Mutating a minibinder against the cell division topological specificity factor

The target was the cell division topological specificity factor from Rhizobium etli.

Target sequence: MNIFRLFNKQRTAPAARERLQVLLAHERSSAGSDLVSLLREEILAVIAKHVELDHDKVQVTIDRNEFVSTLEIDVEIPLNAAVQAA

Starting binder sequence: PPPSSVRLTMKFNVVEGKDKDGDKRFDVVSTVKLGDLTFIYTFEIVKGKVTMRGKDFTEDIELEEKDLTENDAKIIAAYLSLLQALEDAANN

Modelled complex:
Amino acid sequence: MNIFRLFNKQRTAPAARERLQVLLAHERSSAGSDLVSLLREEILAVIAKHVELDHDKVQVTIDRNEFVSTLEIDVEIPLNAAVQAA
Amino acid sequence: PPPSSVRLTMKFNVVEGKDKDGDKRFDVVSTVKLGDLTFIYTFEIVKGKVTMRGKDFTEDIELEEKDLTENDAKIIAAYLSLLQALEDAANN
């Protein structure tokens, strides 16, 4: 089963624009640690539309070197329901 | 054995420079891995304008922010590449 067929098809530019402006405004009012929390909540919200997640299943890390910024997102989406649903 | 979970990872290369008018510009390469799928997106971010490019598309996104920072570029790239990768995976 392709779990990605559960996500609704969405256009990025029109649907995302207002949300991006909210995210950018939030970041300017807060320290960078708030940015990680905000990204974590947005990632949860996007995925939770289709599968059941909790906060412990999403890890967001921002690292920096001289020329590269790394964002790592680790999401564990359990496939236990695939045994029952299939 | 079949996997019990799906892993999502993202990595960015953020380069700051200037455009021809001297305005601050960010060029970002985003690599998104979602399960066995890999997607690469590029961004040009300058003066509240974002040009996002994927394999078969280019999309211009206008924002109200006129002078964006490196953190803003990270937010934009992370959020847009996440949404696009989910959409692209759903079409496979």

All structures and binding changes described here came from a computer model's assessment of each variant, and none was measured.

The first design changed Leu86 to Met in the binder's helix, and was predicted to bind about as tightly as the start. Leucine had no consistent partner, whereas the flexible methionine lay against target Leu35 and Leu39 in a shifted pose. The added hydrophobic contact brought no net benefit, so the starting binder remained the current lead.

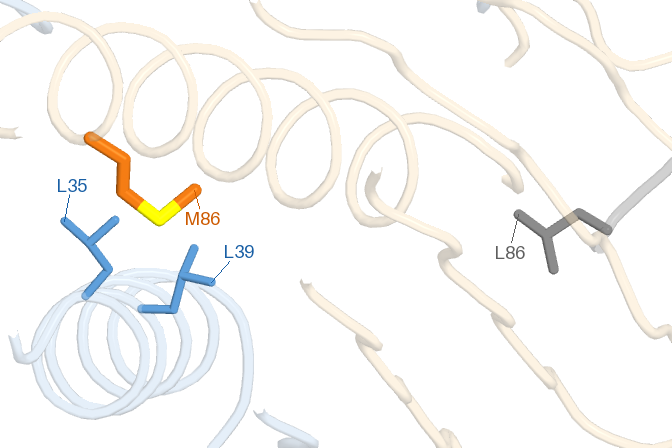
Leu86 to Met near target Leu35 and Leu39, with the old binder overlaid on the new pose, the old side chain gray, the new one orange and target residues blue. These views use one predicted model apiece and draw its polar contacts as dashes; only those that persist from model to model count as bonds in the text.

Changing Asn13 to Asp, in the binder's first strand, gave a design predicted to bind far more tightly. Asparagine had grazed target Val68 and Ser69, and aspartate only brushed Ser69 and Thr70. However, the pose moved, bringing binder Lys11, Phe12 and Lys74 against target Glu72, Ile73 and Leu35, respectively. The gain may therefore have come from better seating of the binder as a whole. This design became the current lead.

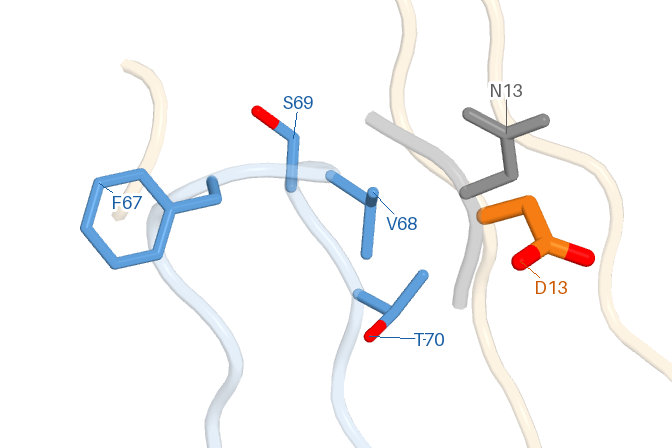
Asn13 to Asp, with target Phe67, Val68, Ser69 and Thr70.

Thr31 to Ile, in the second strand, was predicted to tighten binding and was carried forward. Neither side chain touched the target consistently, so the contacts did not explain the improvement.

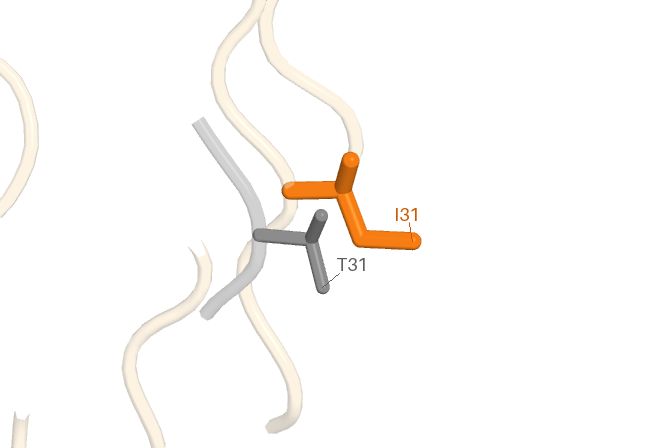
Thr31 to Ile, with no target residue near enough to draw.

With Thr9 to Ser in the first strand, predicted binding was essentially unchanged. Threonine had skimmed target Ile73 and Asp74, while serine formed a hydrogen bond to Asp74. Such a bond can be worth little when it replaces bonds to water, which may have happened here. The current lead kept its threonine.

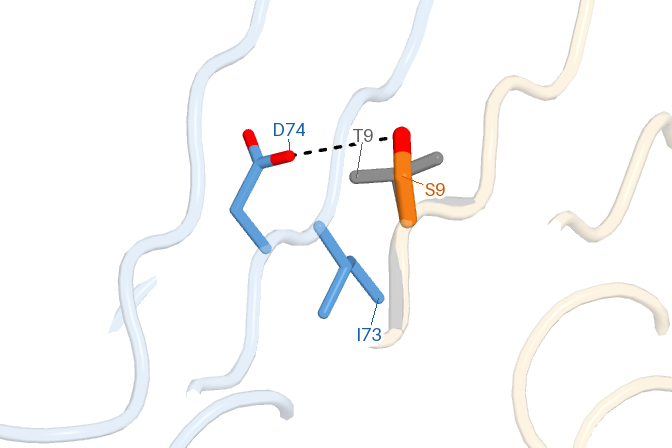
Thr9 to Ser beside target Ile73 and Asp74.

The next design, Met10 to Trp in the same strand, was predicted to bind far more weakly and was dropped. Tryptophan kept methionine's backbone hydrogen bond and packing with target Ile73, and also reached Ile43. Yet binder Leu8, Lys11 and Phe12 lost their packing against target Val75, Glu72 and Ile73. The bulky ring probably made room for itself at its neighbors' expense.

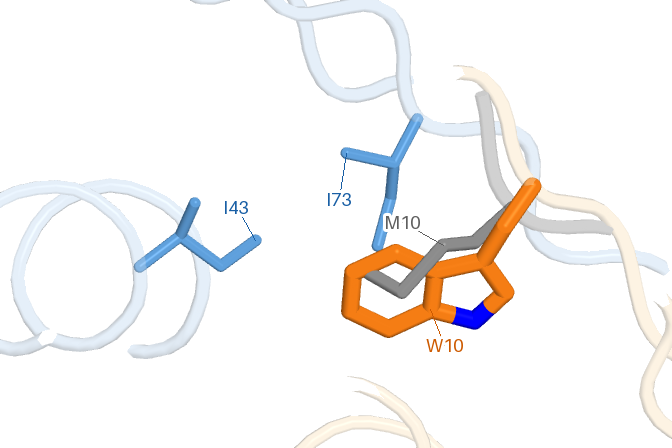
Met10 to Trp, with target Ile43 and Ile73.

Arg7 to Tyr, also in the first strand, made predicted binding much weaker. Arginine had formed a salt bridge with target Asp74, while the uncharged tyrosine rested against Glu76. The pose shifted, and binder Val6, Leu8 and Met10 each lost hydrophobic contact. A positive charge facing this acidic stretch may have helped align the strands, and arginine was retained.

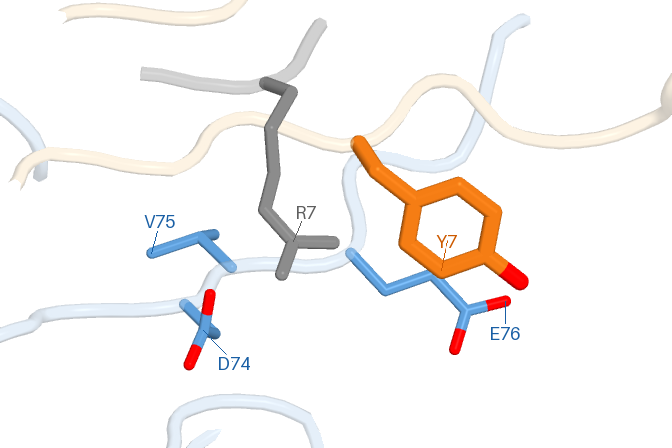
Arg7 to Tyr opposite target Asp74, Val75 and Glu76.

A design carrying Ser5 to Lys, near the beginning of that strand, was predicted to bind about as well as the current lead and was not adopted. A salt bridge to target Glu76 replaced serine's hydrogen bond to the same residue, and packing there persisted. One suitable partner for the carboxylate had apparently been exchanged for another.

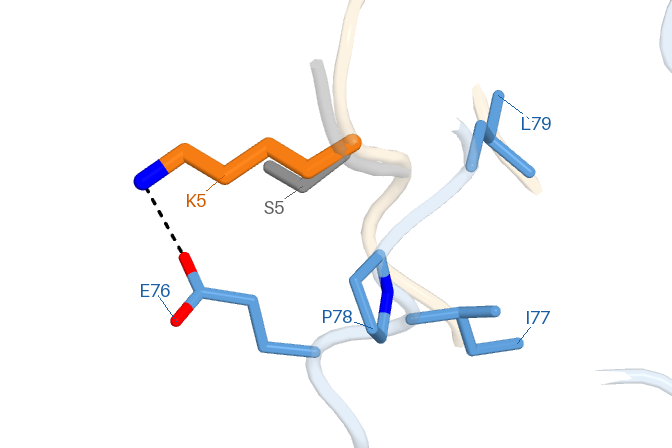
Ser5 to Lys alongside target Glu76, Ile77, Pro78 and Leu79.

At the adjacent position, Val6 to Arg was predicted to weaken binding greatly. Valine had nestled among target Phe4, Ile77 and Leu79. Arginine preserved the backbone hydrogen bond with Ile77 but packed only against Leu79. As the pose moved, binder Ser5 let go of target Glu76, and binder Arg7 lost its salt bridge. A long, charged side chain seemed poorly suited to this oily patch, and valine stayed.

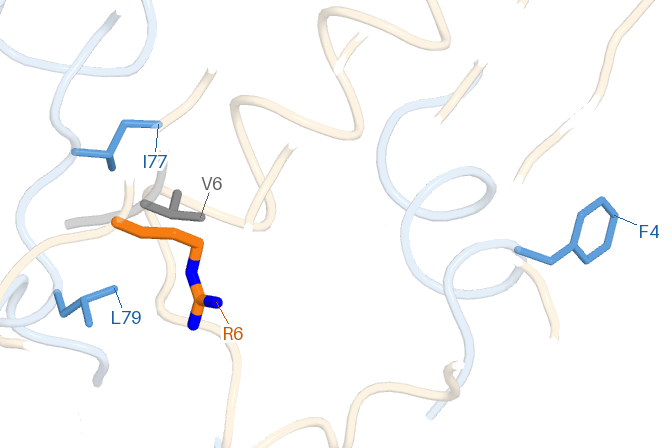
Val6 to Arg, with target Phe4, Ile77 and Leu79.

Ser4 to Met, in the loop before the first strand, yielded a design predicted to bind more weakly, and it was set aside. The backbone hydrogen bond with target Leu79 survived, and methionine added contact with Val83. Meanwhile, binder Val6, Leu8 and Lys11 came away from target Leu79, Ile77 and Thr70. Those losses along the strand plausibly outweighed the gain at its edge.

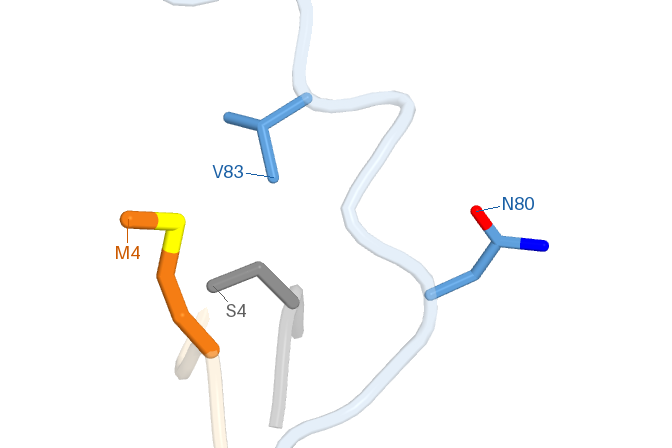
Ser4 to Met near target Asn80 and Val83.

Another design combined Ser4 to Phe in that loop, Val15 to Trp in the first strand, and Tyr79 to Trp and Ala89 to Leu in the helix. It was predicted to bind far more weakly, and none of the mutations was kept. Binder Phe4 retained the backbone bond to target Leu79, and binder Trp15 leaned on target Val68, which valine had only grazed. Binder Leu89 still touched target Phe4 but lacked alanine's backbone bond to target Asn2.

Binder Tyr79 had hydrogen-bonded to target Arg11 while packing against Ala16, Arg19, Leu20, Leu23, Glu42 and Val46. Tryptophan bonded to the backbone of Ala16 instead and no longer packed against Ala16 or Glu42. Disturbing so enclosed a site may have been costly, but no single mutation could be blamed.

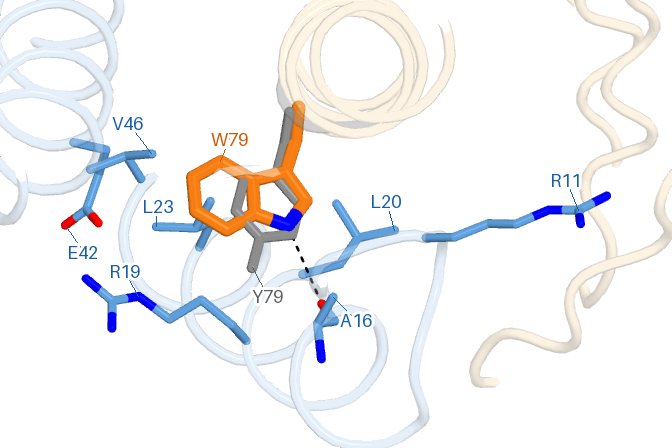
Tyr79 to Trp among target Arg11, Ala16, Arg19, Leu20, Leu23, Glu42 and Val46.

Leu34 to Phe, in the second strand, left predicted binding about the same, and the current lead stood. Leucine had touched target Phe4, and the larger ring reached Phe7 and Ile77 as well. Binder Val6 lost its own contact with target Phe4, suggesting that packing had mostly been redistributed.

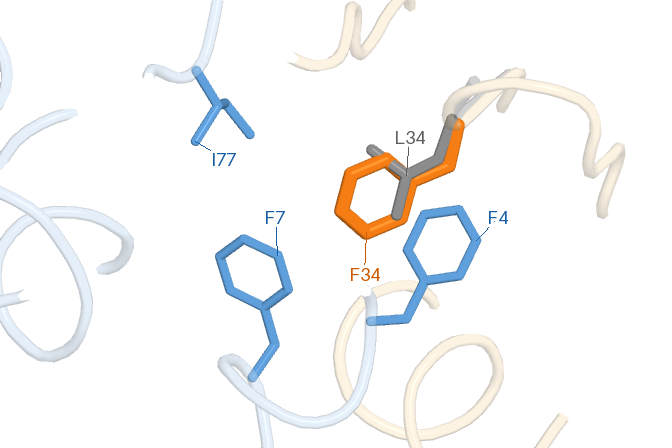
Leu34 to Phe, with target Phe4, Phe7 and Ile77.

The design with Asp13 to Leu in the first strand was predicted to bind much more weakly. In the current lead, aspartate had come to rest against target Val68 and hydrogen-bond to Thr70. Leucine's side chain could not form that bond and only skimmed Val68, Ser69 and Thr70. The pose shifted, and binder Val6, Leu8 and Met10 lost packing. Aspartate, which stayed, appeared to position the strand better than either asparagine or leucine.

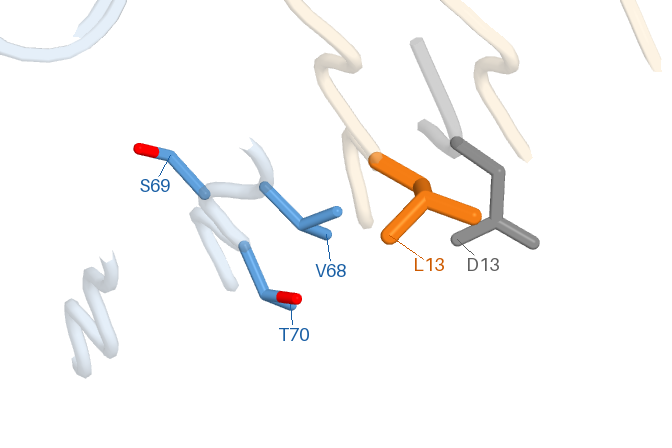
Asp13 to Leu beside target Val68, Ser69 and Thr70.

Next, Thr9 to Ser and Lys33 to Arg in the strands were combined with Lys74 to Met and Glu87 to Lys in the helix. This design was predicted to bind slightly more tightly and became the current lead. Binder Ser9 again hydrogen-bonded to target Asp74, while position 33 had no steady target partner before or after. Binder Met74 gave up lysine's hydrogen bond to target Ser69 but packed against Ile62 and Ser69 as well as Leu71, a reasonable match for a partly hydrophobic surface. Binder Lys87 only brushed target Gln10, against which glutamate had packed. The serine alone had made no clear difference, and the small gain could not be assigned to any one mutation.

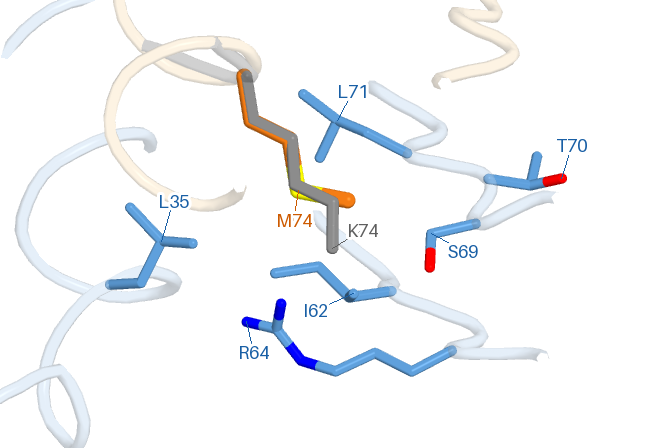
Lys74 to Met, with target Leu35, Ile62, Arg64, Ser69, Thr70 and Leu71.

Predicted binding held steady with Glu65 to Pro, in the loop before the helix, and the mutation was not carried forward. Both residues lay against target Arg28. Glutamate had formed no salt bridge there, which may explain why its charge was dispensable.

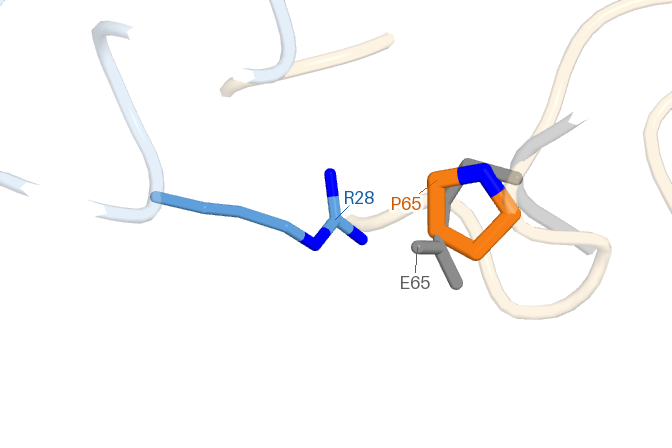
Glu65 to Pro next to target Arg28.

Ile61 to Arg, in the fifth strand, produced a design predicted to bind far more weakly, so isoleucine was retained. It had rested against target Arg17, whereas the new arginine found no stable partner, perhaps because the like charges repelled. The pose changed, and binder Val6, Leu8 and Met10 lost packing against target Phe4, Val75 and Ile73.

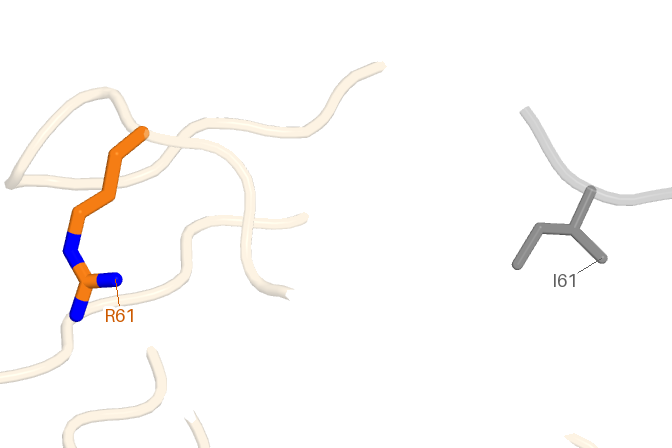
Ile61 to Arg, with the old binder overlaid on the new pose and no target residue near enough to draw.

The best design overall carried Thr9 to Ser, Asn13 to Asp, Thr31 to Ile, Lys33 to Arg, Lys74 to Met and Glu87 to Lys. It was predicted to bind far more tightly than the start, and its interface was modelled with confidence.

Final binder sequence: PPPSSVRLSMKFDVVEGKDKDGDKRFDVVSIVRLGDLTFIYTFEIVKGKVTMRGKDFTEDIELEEKDLTENDAMIIAAYLSLLQALKDAANN

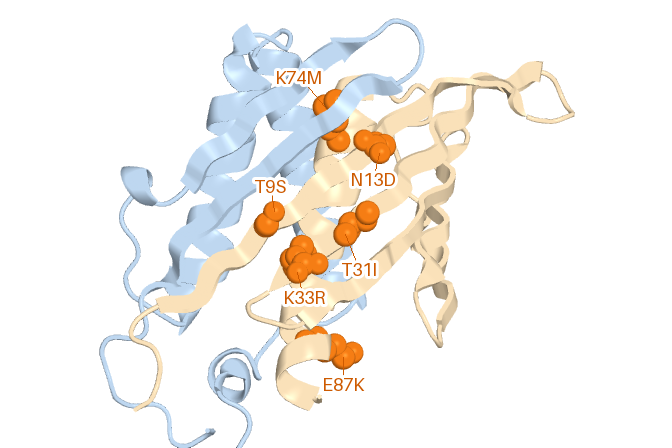
The final complex, with the target pale blue, the binder pale orange and side chains that differ from the start as orange spheres.

Against this target, the predictions favored a binder whose first strand paired, backbone to backbone, with the target stretch from Ser69 to Leu79. They preferred moderately sized hydrophobic residues at binder positions 6 and 10, aspartate at 13 near target Thr70, and a small serine at 4. Facing target Asp74 and Glu76, they favored arginine over tyrosine at 7 and accepted serine or lysine at 5.

The binder's helix supplied much of the remaining modelled interface, with Ile75, Ile76, Tyr79 and Leu82 against hydrophobic residues of the target's helices and Asp72 paired with target Arg28, although none of these was mutated alone. Beside target Arg17, the predictions favored nonpolar isoleucine at binder position 61. They argued against arginine at 6 or 61, tryptophan at 10, leucine at 13 and, more generally, new contacts gained at the cost of packing along much of the paired strands.